Q: The target is a surface antigen domain-containing protein from Azospirillum.

Target sequence: MRTLLSLALATICAAQLFATNPAQAQFGLFLRNRGDLQFTDEDWQLFRDAVIKTLEEPNAGNRTEWQNPKTNMHGDVFVENTLQIEGAPCARLRARIVRTEENIRRLTFCRDAGGRWAIAPD

Starting minibinder: MKTQEEVMAAIAEDMVEEFGFSPLMGIQFALILLLIVDATPEEKRRAVERLREVMKRDYPEEAEEIDELFERYRPRLQ

Co-folded model of the target and the binder:
Amino acid sequence: MRTLLSLALATICAAQLFATNPAQAQFGLFLRNRGDLQFTDEDWQLFRDAVIKTLEEPNAGNRTEWQNPKTNMHGDVFVENTLQIEGAPCARLRARIVRTEENIRRLTFCRDAGGRWAIAPD
Amino acid sequence: MKTQEEVMAAIAEDMVEEFGFSPLMGIQFALILLLIVDATPEEKRRAVERLREVMKRDYPEEAEEIDELFERYRPRLQ
Repeated sequence: MRTLLSLALATICAAQLFATNPAQAQFGLFLRNRGDLQFTDEDWQLFRDAVIKTLEEPNAGNRTEWQNPKTNMHGDVFVENTLQIEGAPCARLRARIVRTEENIRRLTFCRDAGGRWAIAPD
Repeated sequence: MKTQEEVMAAIAEDMVEEFGFSPLMGIQFALILLLIVDATPEEKRRAVERLREVMKRDYPEEAEEIDELFERYRPRLQ
């Protein structure tokens, strides 16, 4: 019993791609973007934990390194300085994230009136 | 003037436009930041809704993949 499902699926996919021009472009881009999804949930969780740990002591010079040896994703979170924005105490962090290239993003976290962290606009 | 949801969306686009992230990775970065700031469920819902809207508008070729990413992250945003 040869499966006829493969032929039916190919026909349905071709018709759908032909009928929706933007979907055809997105399908091709989606296939190329599988490499862009190589950050795993564990990689992002390690990054999140590093930011949280750094913000536990938000003083200039505090640094938390993180690394996932399974994926070779790594980086650090570093407190460059503290400041006050409209009376709120803030910490300016440098987040360094490395996959194939180094990516550095600065983020400013401020304590709101309820004692929670919020991200300051640029 | 700028709300947290607007800040998150701007950061996601910044990661794409200035730092070479894909749109999906830019969204992931912003969602992780949202989980850092200890947002209430309502604050999370507003930020997710705005981020999804902005990223689909500005990266329409990735709209289906963007929707799939948000569905995958839905349990973590509760």

A: All structures and binding changes here are computed, not measured.

Q: For the binder's I36V variant, which way is binding predicted to change?

A: It deteriorates sharply. I36, in helix 2, packs against the target's R48, V51, I52 and F109. Valine loses R48, suggesting that this site needs isoleucine's extra reach.

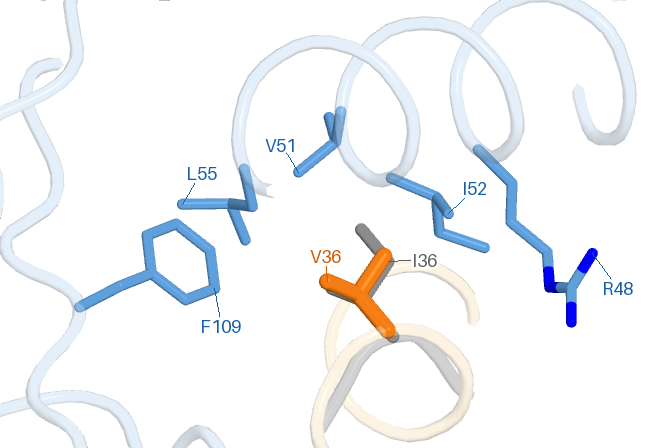
I36V beside target R48, V51, I52 and F109, with the old side chain gray, the new one orange and target residues blue. Dashes in these pictures mark polar contacts in a single prediction; the description keeps to bonds found in a majority of the models.

Q: If you tried K2D+L33W, what would you anticipate?

A: A steep predicted decline. Loop residue K2 touches the target's P121, and L33 in helix 2 rests against L107 and I119. The variant has no reliable placement. Tryptophan may be too bulky, though the charge reversal could also matter.

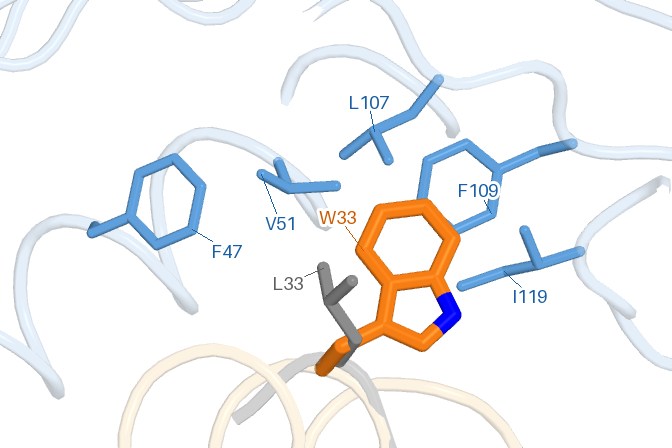
L33W laid onto the parent pose, near target F47, L107 and I119.

Q: Which direction does modelled binding move with M15D+L33I?

A: Far downward, with no dependable pose. M15, in helix 1, lies along the target's R105. Aspartate offers a complementary charge but much less packing surface, while isoleucine alters the shape at position 33. Either could be responsible.

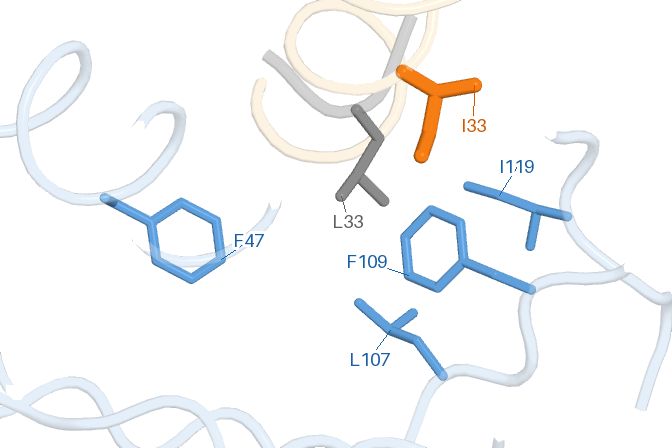
L33I on the parent pose, facing target L107, F109 and I119.

Q: Is G20I+E43P expected to improve or spoil binding?

A: To spoil it badly, leaving the pose uncertain. G20 makes no steady target contact, but its loop may need glycine's flexibility. Proline removes E43's salt bridge to the target's R116 and may distort helix 3.

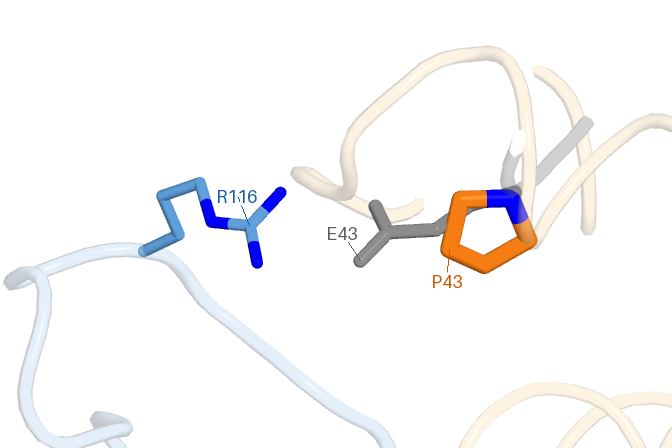
E43P on the parent pose, near target R116.

Q: Is F29I a predicted gain or loss?

A: A heavy loss. F29, in helix 2, nestles among the target's W44, F47, I97, R105 and L107. With isoleucine no convincing pose emerges, probably because a smaller, branched side chain cannot fill the ring's place.

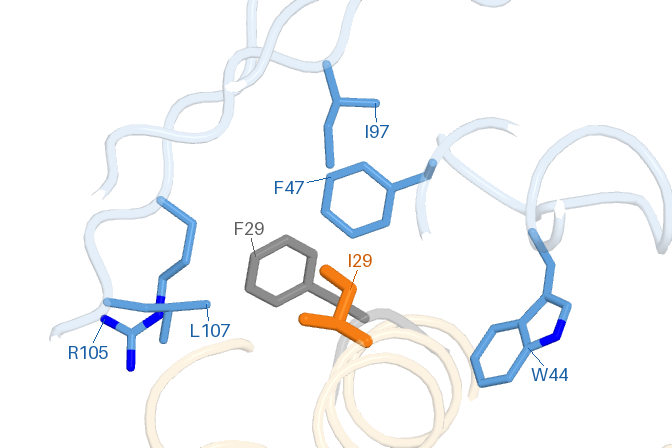
F29I among target W44, F47, I97, R105 and L107.

Q: For V7I+M25D, what is the predicted direction?

A: Binding improves, and this becomes the parent sequence. In helix 1, I7 covers the target's I119 and P121 as valine does, perhaps more fully. In helix 2, methionine's packing against target F39 gives way to aspartate grazing L37, Q38, F39 and W44. K2 loses its P121 contact. Neither mutation can be credited alone.

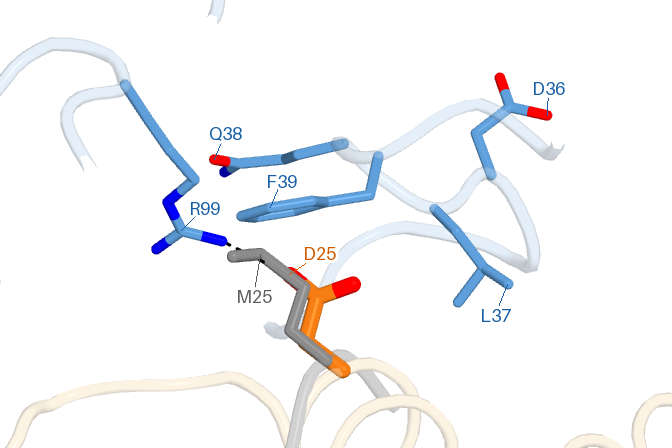
M25D beside target L37, Q38 and F39.

Q: What would you anticipate from D25W+Q28I?

A: A large predicted decline, with no settled pose. Q28, in helix 2, both packs against and hydrogen-bonds to the target's W44. Isoleucine cannot make that bond, and tryptophan may crowd the loop that D25 only brushes.

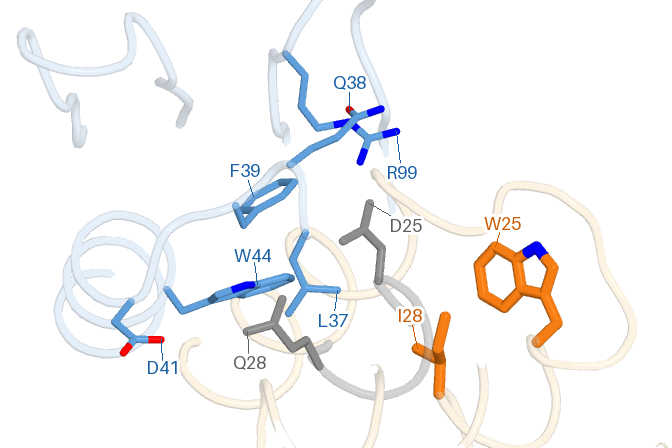
D25W+Q28I on the parent pose, near target L37, F39 and W44.

Q: Where does modelled binding move with I32Y?

A: Steeply downward. I32, in helix 2, sits against the target's W44, F47 and R48. Tyrosine trades F47 for Q45, and the binder's V37 loses target F109. The ring seems too large to seat as isoleucine does.

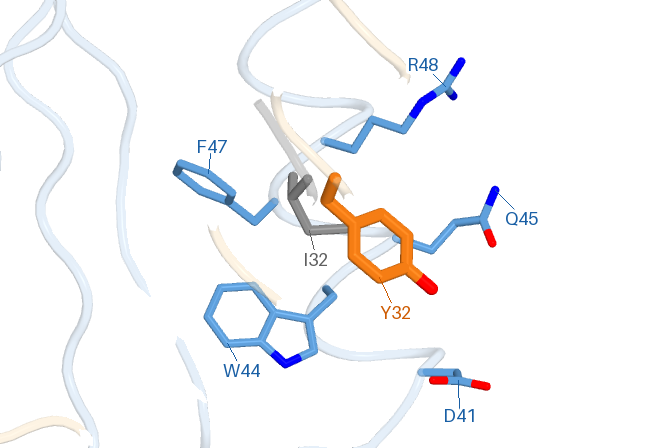
I32Y beside target W44, Q45, F47 and R48.

Q: Should D25P+Q28R improve or spoil predicted binding?

A: It spoils it severely, and the placement is unreliable. Proline removes D25's charge and constrains the backbone, while arginine may be too long to reproduce Q28's fit against the target's W44.

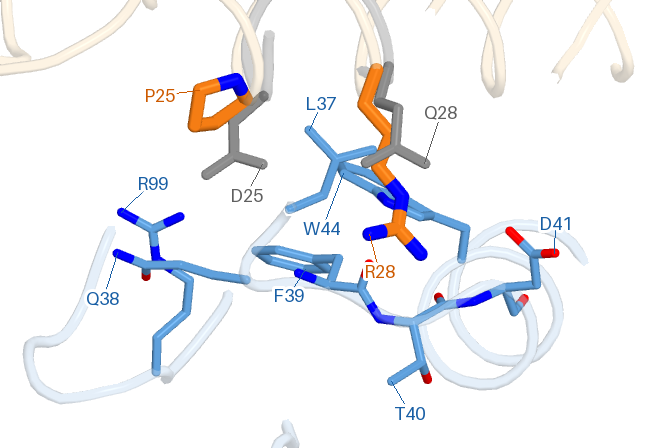
D25P+Q28R on the parent pose, near target F39, D41 and W44.

Q: Is I32A+V37F a gain or a loss in the predictions?

A: A major loss, without a credible pose. Alanine removes most of the side chain resting on the target's W44, F47 and R48. V37, also in helix 2, fits against target F109, W117, A118 and I119, where phenylalanine may lack room.

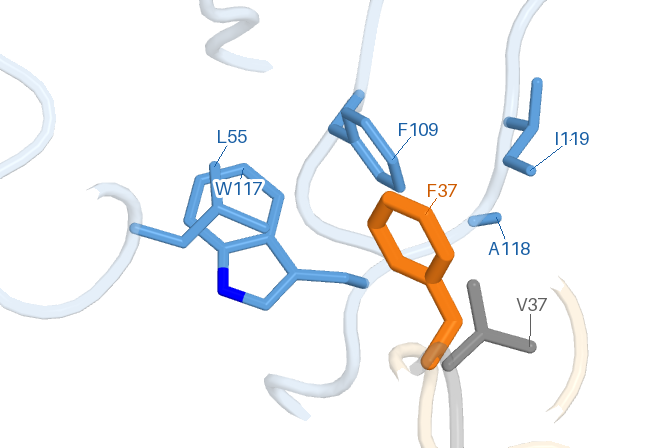
V37F on the parent pose, among target F109, W117, A118 and I119.

Q: For E65I+R76F, how does computed binding change?

A: It deteriorates greatly. Both sit in helix 4. E65 has no steady target contact, whereas I65 reaches the target's R34. R76 grazes target D41, and F76 grazes Q45 instead. The binder shifts, with F19 losing target R105 and V37 losing W117, which may outweigh the new contacts.

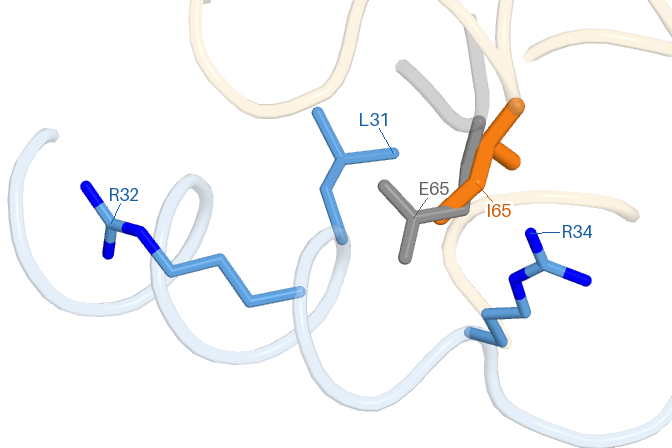
E65I near target L31, R32 and R34.

Q: If you tried M15P+D38L, what would you expect?

A: A marked predicted decline, with the pose in doubt. Proline probably disrupts helix 1 where M15 meets the target's R105. Leucine removes a negative charge from loop residue D38, which lightly touches target R116.

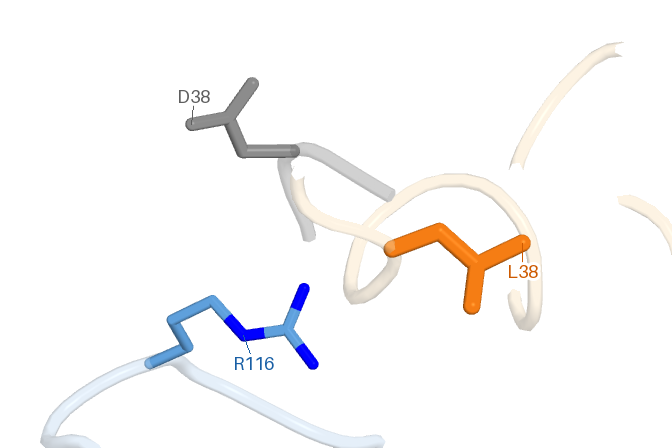
D38L on the parent pose, near target R116.

Q: Which way does F19T+F29S move predicted binding?

A: Far downward, with no trustworthy pose. F19, in helix 1, leans on the target's I104 and R105, while F29 fills the site by W44 and F47. Small polar replacements presumably give up too much packing, as F29I already suggests for position 29.

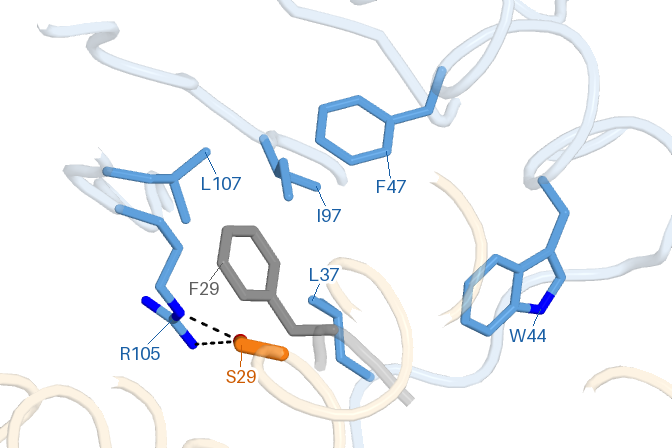
F29S among target W44, F47, R105 and L107.

Q: Is F21H+I36L expected to help or spoil binding?

A: To spoil it considerably, leaving no clear placement. Loop residue F21 has no steady target contact in this parent sequence, though it may support the fold. Leucine matches I36's size but branches differently, so shape may matter against the target's V51, I52 and F109.

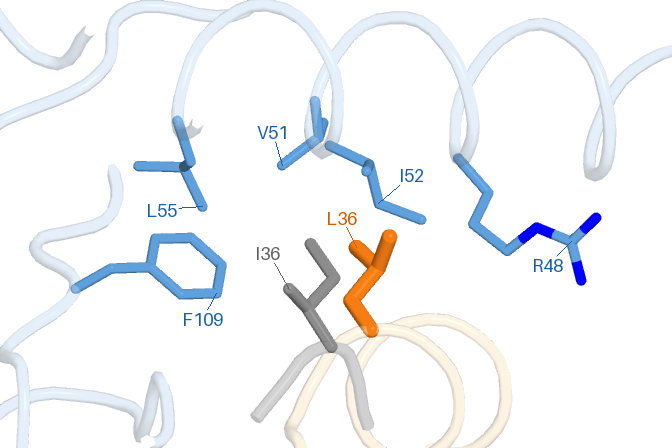
I36L beside target R48, V51, I52 and F109.

Q: Is F19H+R72K a predicted gain or loss?

A: A gain, and the new parent sequence. Histidine keeps a ring against the target's R105 and replaces packing on I104 with a hydrogen bond to its backbone. In helix 4, R72 has no steady contact, but K72 forms a salt bridge with target D41. Either new polar interaction could explain the gain.

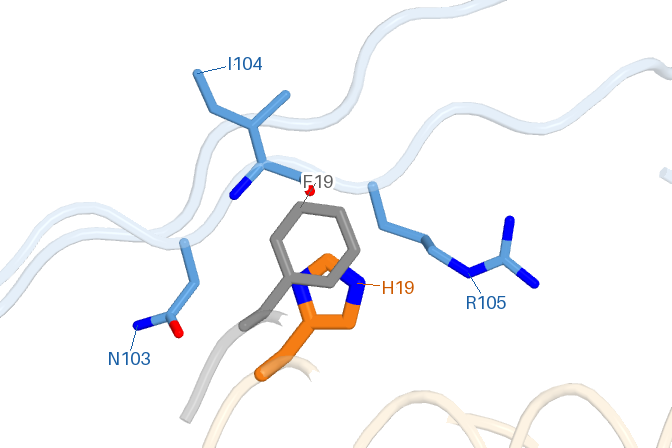
F19H beside target N103, I104 and R105.

Q: For Q28E+I36R, what direction is predicted?

A: Binding deteriorates drastically, and the binder docks differently. E28 pairs with the target's R48 in place of glutamine's hold on W44. R36 keeps only I52 of isoleucine's partners, so a charge seems poorly suited to this hydrophobic patch.

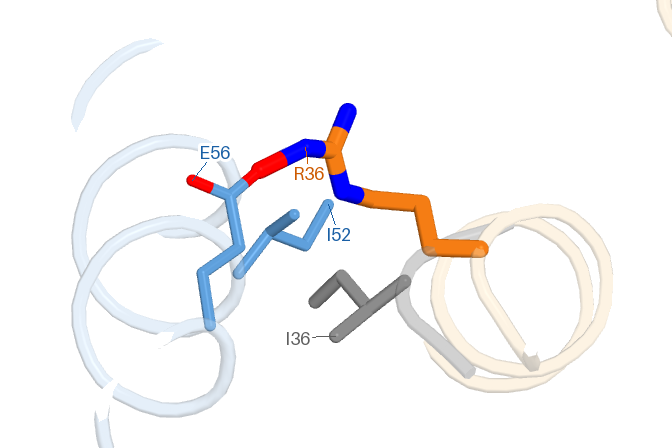
I36R near target I52 and E56, with the old binder laid onto the new pose.

Q: What would you anticipate from I11Q+K72Y?

A: A strong predicted decline. I11, in helix 1, skims the target's R105, L107 and I119. Glutamine packs on L107 and hydrogen-bonds to R105 and the R106 backbone. However, Y72 cannot keep the salt bridge to target D41, H19 loses I104 and R105, and D25 loses a hydrogen bond to the Q38 backbone. These losses apparently outweigh the additions.

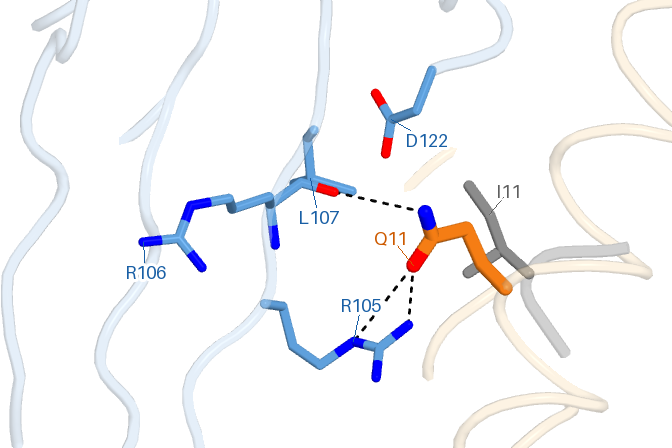
I11Q near target R105, R106 and L107, with the old binder laid onto the new pose.

Q: Which direction does modelled binding move with M8F?

A: Upward, so it joins the parent sequence. Both side chains pack from helix 1 against the target's I119. The rigid ring may cover it better, but the contacts do not explain the gain, since Q4 loses target A118 and F29 loses L107.

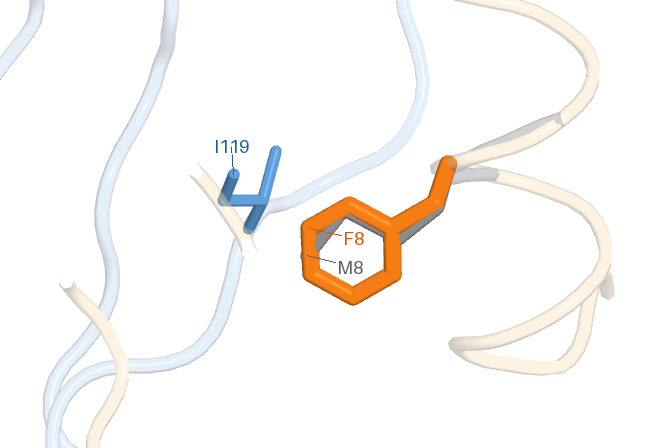
M8F beside target I119.

Q: Which design is best overall?

A: The one carrying V7I+M8F+F19H+M25D+R72K. It is predicted to bind far better than the start, with a confidently modelled interface.

Final sequence: MKTQEEIFAAIAEDMVEEHGFSPLDGIQFALILLLIVDATPEEKRRAVERLREVMKRDYPEEAEEIDELFEKYRPRLQ

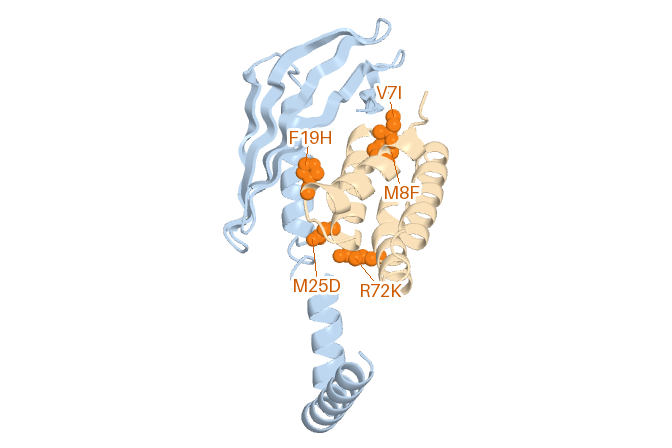
The final complex, with the target pale blue, the binder pale orange and side chains that differ from the start as orange spheres.

Q: What does this target want from a binder?

A: The predictions favor a closely fitted hydrophobic face on helix 2. Single mutations support phenylalanine at 29 and isoleucine at 32 and 36, against the target's W44, F47, R48, V51, I52 and F109. L33 and V37 extend that face to target I119, although their replacements appear only in pairs. On helix 1, the predictions favor phenylalanine at 8 over I119, with I7 alongside.

Around this core, the best model has polar partners: Q28 for the target's W44, H19 for the I104 backbone, and D14, E43 and K72 for R105, R116 and D41 respectively. D25 lies against target L37 and F39. None of these is assessed in isolation.

The predictions argue against shrinking, enlarging, reshaping or charging the helix 2 core, against prolines in the helices, and against new peripheral contacts that cost existing ones.